A Nanobody Against the Ribosomal Protein uS8: Substitutions at the Interface

The target is uS8, a protein of the small ribosomal subunit, here from Hyphomicrobiales; the chain modelled may be only one domain of it. The binder is a nanobody of 120 residues. Every structure and every binding outcome described here is computed by a model, and none is measured.

The target sequence is: MTDPLGDMLTRIRNALARRKSFVLAPYSVIRSKVLDVMQEEGYINGYVRVECGKGKYELKIELKYYKASPVIRNLKRISKSGRRIYVAVKDIPQVFNGLGITIISTSKGVMADHQARKCNVGGEVLCSIF

The site combines strand residues (R73, N74, K76, I85, Y86, V87, V125, F130), loop residues (I78, R83, R84, A88, P93 to N97, L99) and the helical D91. It is therefore a mixed surface, with greasy and aromatic patches bordered by positive charge and one acidic residue.

The starting nanobody, numbered sequentially along the chain, is: QVQLQESGGGLVQAGGSLRLSCAASGSFIEILYSGWYRQAPGKEREFVAGIADDDTTAYADSVKGRFTISRDNDTVYLQMNSLKPEDTAVYYCAANIIIYGRRSSIKHYWGQGTQVTVSS

Predicted complex (target, then binder):
Amino acid sequence: MTDPLGDMLTRIRNALARRKSFVLAPYSVIRSKVLDVMQEEGYINGYVRVECGKGKYELKIELKYYKASPVIRNLKRISKSGRRIYVAVKDIPQVFNGLGITIISTSKGVMADHQARKCNVGGEVLCSIF
Amino acid sequence: QVQLQESGGGLVQAGGSLRLSCAASGSFIEILYSGWYRQAPGKEREFVAGIADDDTTAYADSVKGRFTISRDNDTVYLQMNSLKPEDTAVYYCAANIIIYGRRSSIKHYWGQGTQVTVSS
Repeated sequence: MTDPLGDMLTRIRNALARRKSFVLAPYSVIRSKVLDVMQEEGYINGYVRVECGKGKYELKIELKYYKASPVIRNLKRISKSGRRIYVAVKDIPQVFNGLGITIISTSKGVMADHQARKCNVGGEVLCSIF
Repeated sequence: QVQLQESGGGLVQAGGSLRLSCAASGSFIEILYSGWYRQAPGKEREFVAGIADDDTTAYADSVKGRFTISRDNDTVYLQMNSLKPEDTAVYYCAANIIIYGRRSSIKHYWGQGTQVTVSS
């Protein structure tokens, strides 16, 4: 698997298209940090780490809907393992005037765009959510 | 090096239509998000409409049903129908653009603005 984060985001996107209540993805620290931001921003109901065998873990991601429509309308991988995409503070995107977010890996942690601006840090743009 | 070029503004009577265009120029670019903002005299700039590279759109409540945003490669359009005097403003194109290179990055750009005037 050459892009573990991209794989998780694809699993979420496919599960939302099929109106599933949850989706499984392999565990990793970066995946869980991205899910923390998604939960804090209200895009998912939550997630749990579950053991699925000999010291192996999965993430069970509880998908969120409002009036039968997915809360996540758009989910895009920005940086990829083969091509990283960066942003300085002044250029941090404001997705649809704040109706969505970007998730940024910074020296101060993985956070939403508005938090990165508040902390005055740029970084690697992981994904965007609308 | 990257520039946004707006066109299509002008004077129109209430109930009329205008189509704004915004073309991005530059090599090795990919438009991630783009949209239109406007600023009327004595008011703060406000969001009008936005579009992502998968054609996901968003509109301000004041223009829903009257304005349609669309895109074609490096050009973003705003079709403005049923125009009202309250739509009078300078309209600005804005975009977040990925610039590919040795160290790829996202940059934010503004156009210079185009005047739209709606007479009653």

In the starting design, CDR1 places L32 on target K76 and I78, and Y33 on V95 with a hydrogen bond to S128. In CDR2, D53 forms a salt bridge with K76, D54 hydrogen-bonds to N74, and T56 and A58 lie against F130. CDR3 supplies the rest, with S104 and I106 pairing backbone to backbone with Y86. This design is the first running best.

The first mutant carries L to E at position 32 and T to G at position 56, a pair that probably impairs binding, by the model's prediction. The leucine in CDR1 rests on K76 and I78; the glutamate keeps I78, loses K76 and gains a hydrogen bond to S128. In CDR2, T56 packs against F130, and glycine leaves little of that contact. A likely reason is the loss of nonpolar surface, though the two effects cannot be separated. The starting design remains the running best.

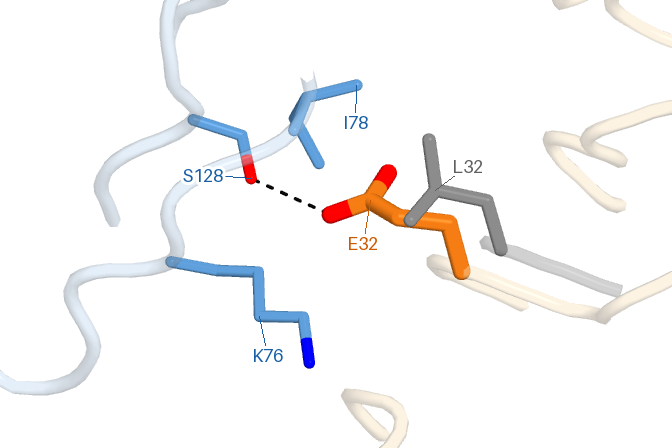
Close-up of L32E with target residues K76, I78 and S128; the old side chain is gray, the new one orange and the target blue. Only one of the repeated predictions is pictured each time, with dashes for its possible hydrogen bonds; the text follows the consensus of the predictions, so the two can differ.

The next mutant combines R to I at position 103 with S to N at position 104, both in CDR3, and the predicted verdict is neutral for binding. R103 lies on target Y86, a contact that isoleucine largely gives up. N104 keeps the backbone pairing with Y86, and its side chain adds a hydrogen bond to the backbone of R84 and a contact with I85. The gain at one position may offset the loss at the other. Neither substitution is carried forward.

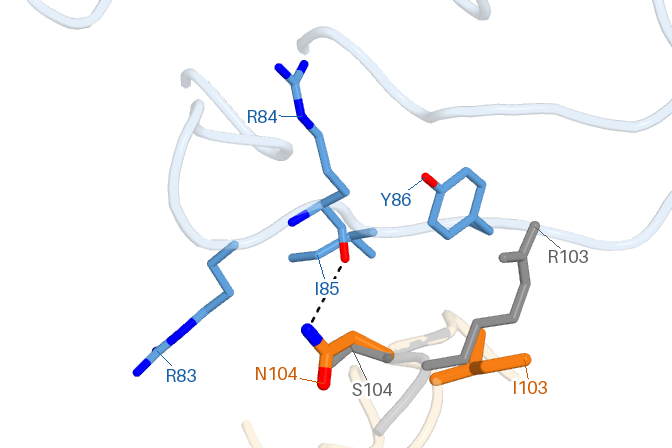
Close-up of S104N and R103I with target residues R83, R84, I85 and Y86.

Y to L at position 33 and S to R at position 105, applied together to this binder, are predicted to yield a tighter binder of the target. In CDR1, Y33 touches V95 and hydrogen-bonds to S128. The leucine gives up that bond but packs on V95, F96 and F130, a greasy cluster that plausibly suits an aliphatic side chain. In CDR3, R105 sits as loosely near I85 and Y86 as the serine did, so its share is unclear. Both substitutions enter the running best.

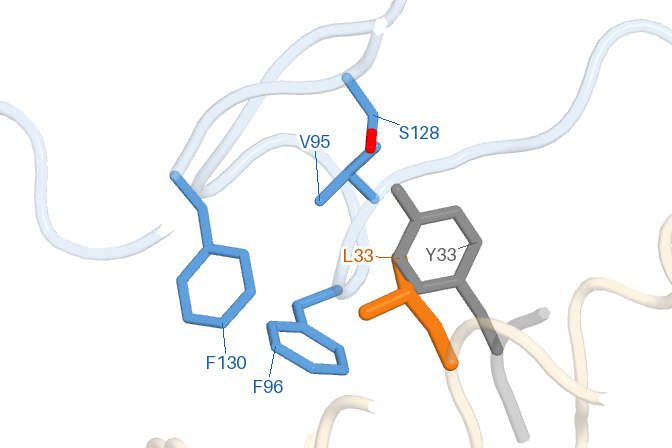
Close-up of Y33L with target residues V95, F96, S128 and F130.

Against the target, T to V at position 56 with S to A at position 104 makes for a worse binder, according to the prediction. T56 now touches both R73 and F130, and valine holds only F130. A104 retains the backbone pairing with Y86, as expected for a bond that does not involve the side chain. The lost R73 contact may matter, but the pair does not isolate it. The running best is unchanged.

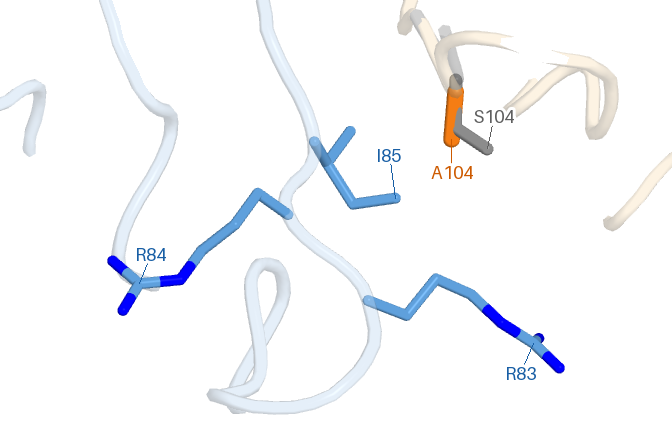
Close-up of S104A with target residues R83, R84 and I85.

Taken together, G to Y at position 50 and Y to Q at position 100 appear to disfavor binding strongly in the model. G50, in CDR2, hardly meets the target, whereas the tyrosine packs on F96, L99 and F130. In CDR3, Q100 loses most of the contact that Y100 makes with R83. The added aromatic contacts do not explain so large a predicted loss; a bulky side chain in place of glycine may simply be hard to accommodate. Neither substitution is kept.

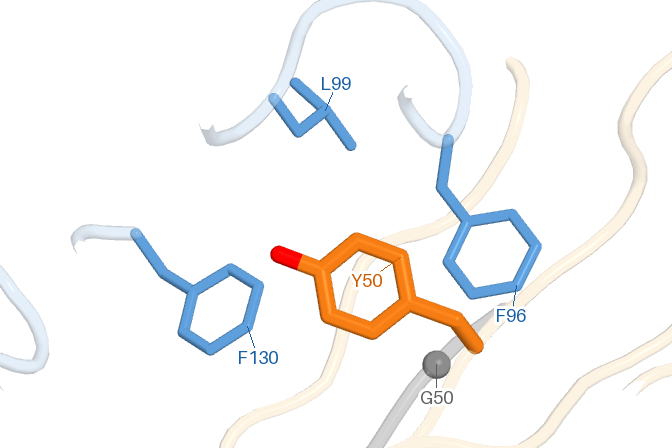
Close-up of G50Y with target residues F96, L99 and F130.

The complex between the target and the mutant with N to T at position 96 and S to G at position 104 is predicted to bind less tightly than the running best. Both residues are in CDR3. N96 packs on P93 and its side chain hydrogen-bonds to the backbone of Q94; threonine keeps the first contact and loses the second. G104 still pairs with the backbone of Y86. The missing hydrogen bond is a plausible cause, but glycine's added flexibility could also contribute. The running best stands.

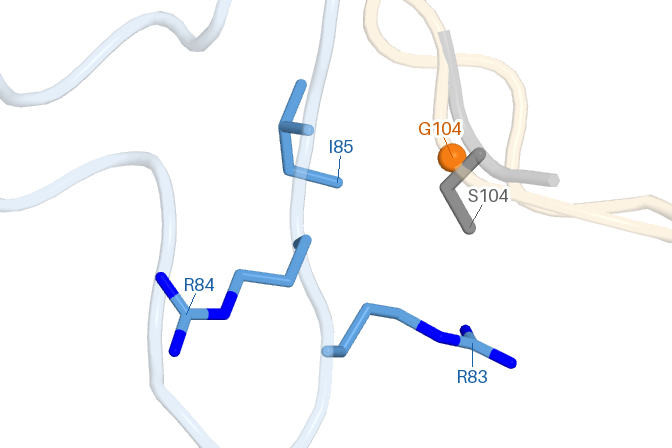
Close-up of S104G with target residues R83, R84 and I85.

L to M at position 33 with A to W at position 52 probably impairs binding, again as a prediction. M33 keeps F96 but loses the leucine's contacts with V95 and F130. In CDR2, A52 packs on F130, and the much larger tryptophan reaches L99 as well. Around them, A58 leaves F96 and N96 loses its bond to Q94, so the bulk added at position 52 may disturb its neighbors. Neither substitution is adopted.

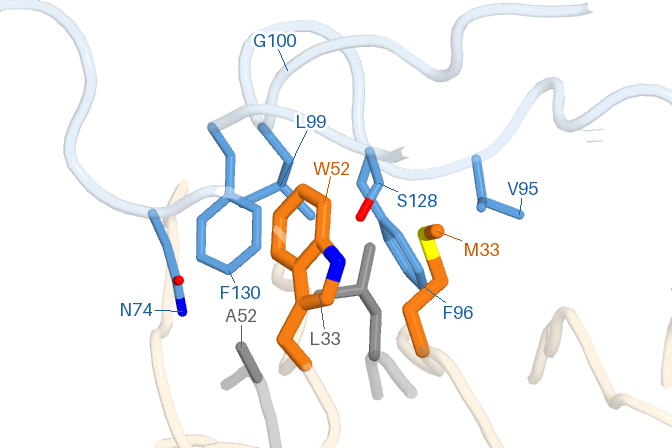
Close-up of A52W and L33M with target residues N74, V95, F96, L99, G100, S128 and F130.

For A to L at position 58 combined with S to N at position 104, the predicted verdict is stabilizing for binding. In CDR2, A58 touches only F96, while the longer leucine packs on R73, L99 and F130. In CDR3, N104 again adds a side-chain hydrogen bond to the backbone of R84 and a contact with I85, keeping its backbone pairing with Y86. More buried nonpolar surface and an extra polar contact both fit the result, and the pair does not rank them. Both substitutions join the running best.

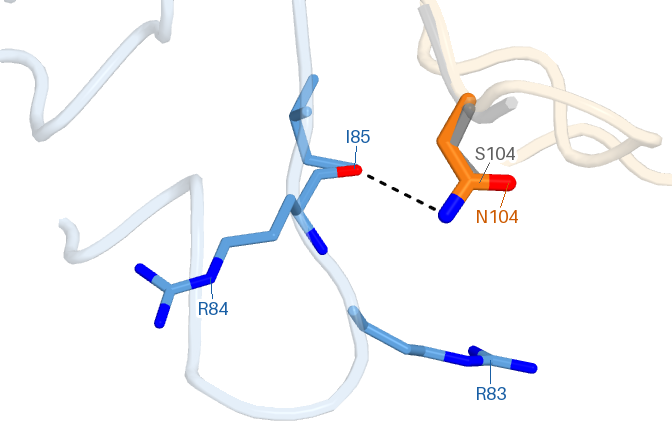
Close-up of S104N with target residues R83, R84 and I85.

S to V at position 34 and G to V at position 50, applied together to this binder, yield a far looser predicted binder of the target. S34, in CDR1, and G50 both sit at the edge of F96. V34 has no steady target contact, and V50 only grazes F130. Nearby, L32 leaves I78 and L33 leaves V95. The direct contacts are too slight to explain the size of the drop, though the shifts around them suggest that CDR1 is disturbed. The running best is retained.

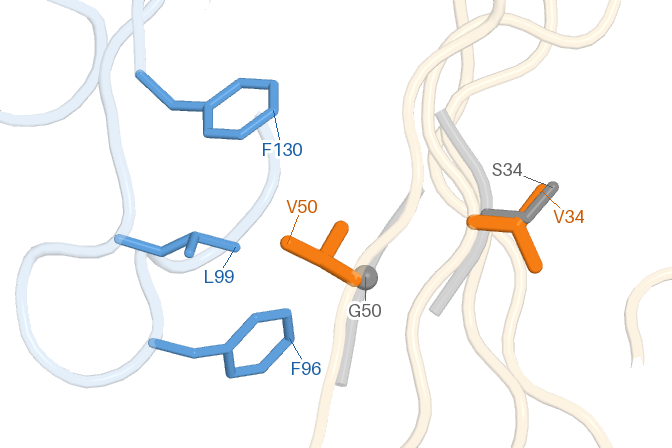
Close-up of G50V and S34V with target residues F96, L99 and F130.

Against the target, D to L at position 53 with L to I at position 58 makes for a much worse binder in the model. Both lie in CDR2. D53 forms a salt bridge with K76, and leucine can only pack against that lysine. I58 keeps L99 but loses R73 and F130. The removal of a negative charge facing a lysine is a reasonable explanation, with the poorer packing at position 58 as a possible partner. Neither substitution is carried forward.

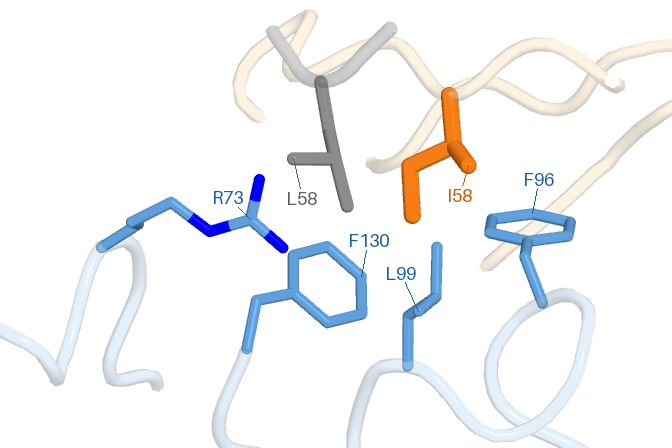
Close-up of L58I with target residues R73, F96, L99 and F130.

Taken together, L to D at position 33 and D to P at position 53 appear to disfavor binding by a wide margin, as predicted. D33 holds only F96 and loses V95 and F130, while P53 makes no steady contact and ends the salt bridge with K76. One substitution places a charge in a greasy pocket and the other removes a charge from beside a lysine, so both changes plausibly run against the local chemistry. The running best does not change.

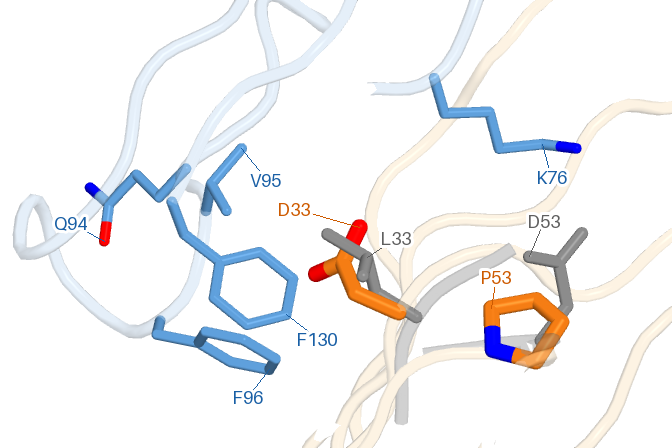
Close-up of L33D and D53P with target residues K76, Q94, V95, F96 and F130.

The complex between the target and the I to M mutant at position 106 is predicted to bind about as tightly as the running best. In CDR3, I106 packs on I85, V87 and P93. Methionine keeps P93 and exchanges the others for I78 and V125, while the backbone pairing with Y86 persists. One nonpolar side chain replaces another, which may be why little changes, even though K107 loses its salt bridge with D91. The isoleucine stays.

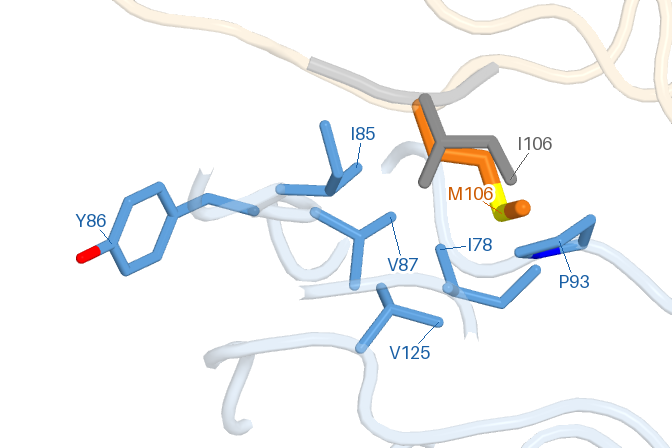
Close-up of I106M with target residues I78, I85, Y86, V87, P93 and V125.

H to Q at position 108 probably improves binding, in the model's estimate. H108, near the end of CDR3, packs on P93. The glutamine keeps that contact and its side chain adds a hydrogen bond to the backbone of Q94. Because this is the only substitution, the predicted gain belongs to it, and the extra hydrogen bond is the likely source. Q108 becomes part of the running best.

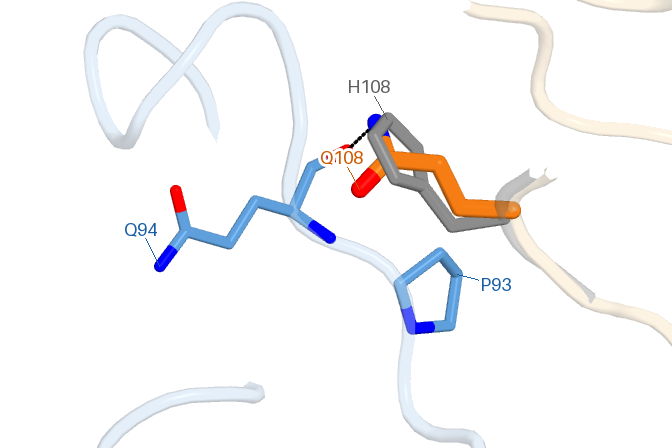
Close-up of H108Q with target residues P93 and Q94.

For Q to N at position 108, the predicted verdict is strongly destabilizing for binding. Asparagine carries the same amide on a shorter side chain. It leaves P93 and Q94, and instead packs on D91 and hydrogen-bonds to the backbone of D91 and I92. Contacts in CDR2 and the framework also weaken, including those of T56 with R73 and F47 with L99. Side-chain length thus appears to matter here, although the new hydrogen bonds make the size of the loss surprising. Q108 is kept.

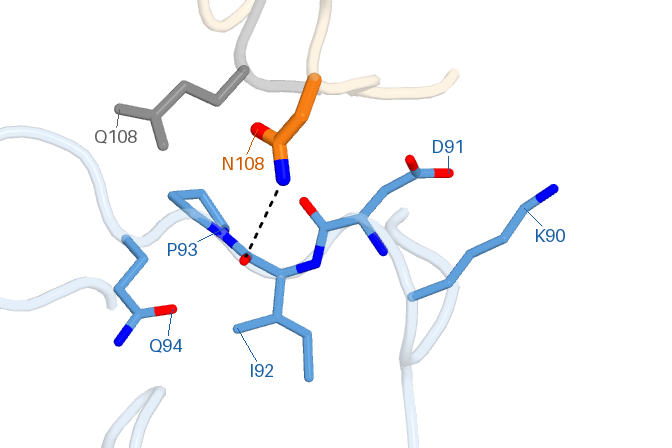
Close-up of Q108N with target residues K90, D91, I92, P93 and Q94.

Y to M at position 100 and R to K at position 105, applied together to this binder, yield a predicted binder equivalent to the running best. In CDR3, M100 loses most of the tyrosine's contact with R83, and K105 sits more loosely on Y86 than the arginine does. The positive charge at position 105 is conserved, and neither contact seems critical in this pairing. The running best keeps Y100 and R105.

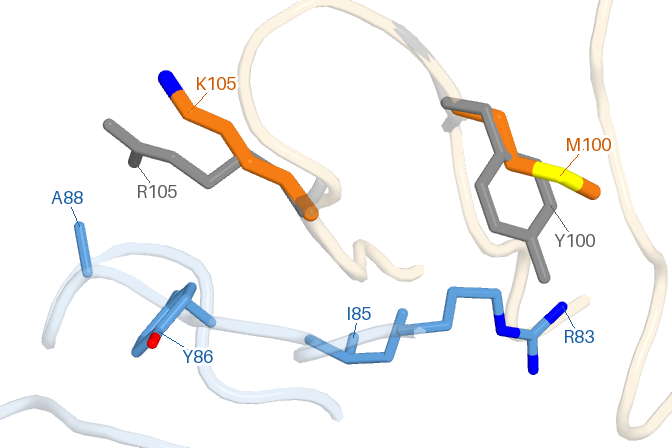
Close-up of R105K and Y100M with target residues R83, I85, Y86 and A88.

Against the target, S to N at position 34 with I to L at position 106 makes for an essentially unchanged binder, by prediction. N34 only skirts F96, as the serine does. L106 keeps P93 and the backbone pairing with Y86, and trades I85 and V87 for V125. The similar size and greasiness of leucine and isoleucine fit the neutral result. Neither substitution is adopted.

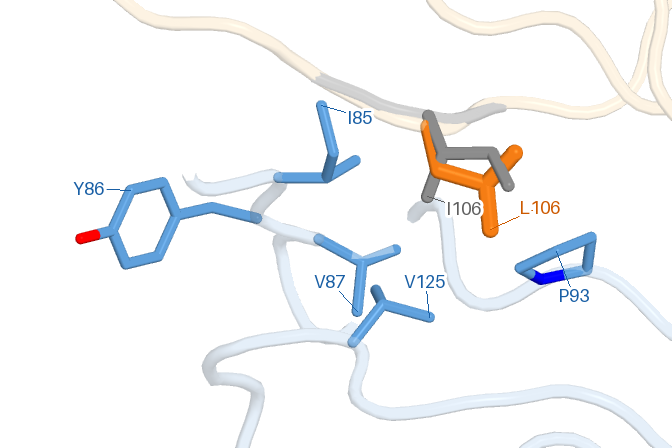
Close-up of I106L with target residues I85, Y86, V87, P93 and V125.

Taken on its own, I to V at position 106 appears to be binding-neutral in the model. Valine is slightly smaller, yet it keeps I85, V87, P93 and the backbone pairing with Y86, and also touches V125. With the nonpolar character and nearly all the contacts preserved, little difference is expected. The isoleucine remains.

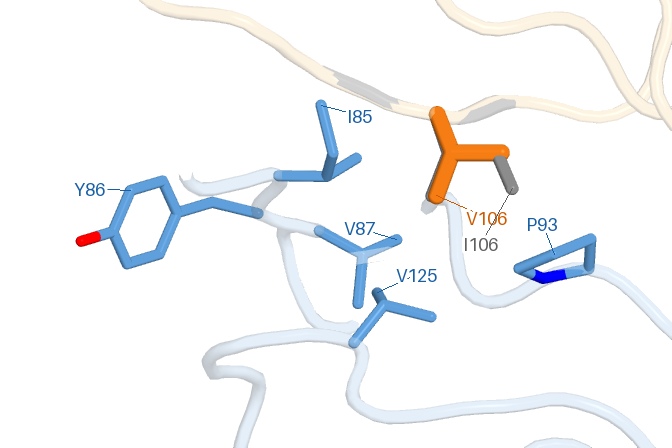
Close-up of I106V with target residues I85, Y86, V87, P93 and V125.

The overall best design is therefore the starting nanobody with Y33L, A58L, S104N, S105R and H108Q, and it is predicted to bind far better than the start. Its sequence is: QVQLQESGGGLVQAGGSLRLSCAASGSFIEILLSGWYRQAPGKEREFVAGIADDDTTLYADSVKGRFTISRDNDTVYLQMNSLKPEDTAVYYCAANIIIYGRRNRIKQYWGQGTQVTVSS

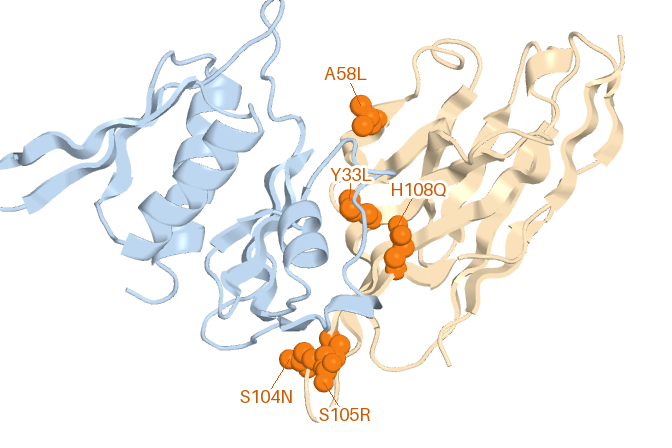
The whole final complex, with the target in pale blue, the binder in pale orange and the side chains that differ from the start as orange spheres.

The predictions favor a binder that matches each part of this mixed surface. Around V95, F96, L99 and F130, they favor leucine at positions 33 and 58; methionine or aspartate at 33, and isoleucine at 58, all appear in weaker mutants, though always beside a second substitution. Next to K76, an acidic residue at position 53 seems worth keeping, since both mutants that lose it fall far behind. T56 is also best left alone, as glycine and valine each accompany a loss. G50 likewise appears to resist larger side chains, even when they add contacts.

In CDR3, the clearest lesson is at position 108, where single substitutions favor glutamine over both histidine and asparagine: the side chain should be polar and long enough to reach the backbone of Q94 while resting on P93. Asparagine at 104 is a reasonable choice for its bond to the backbone of R84, but it is neutral in one pair and favorable in another. N96, which also bonds to Q94, is probably worth retaining. Position 106 needs a nonpolar side chain but is not particular about which, since isoleucine, valine, leucine and methionine fare alike. The things to avoid are charge placed against the greasy cluster, loss of the acid facing K76, and bulk added in CDR2 merely to gain contacts.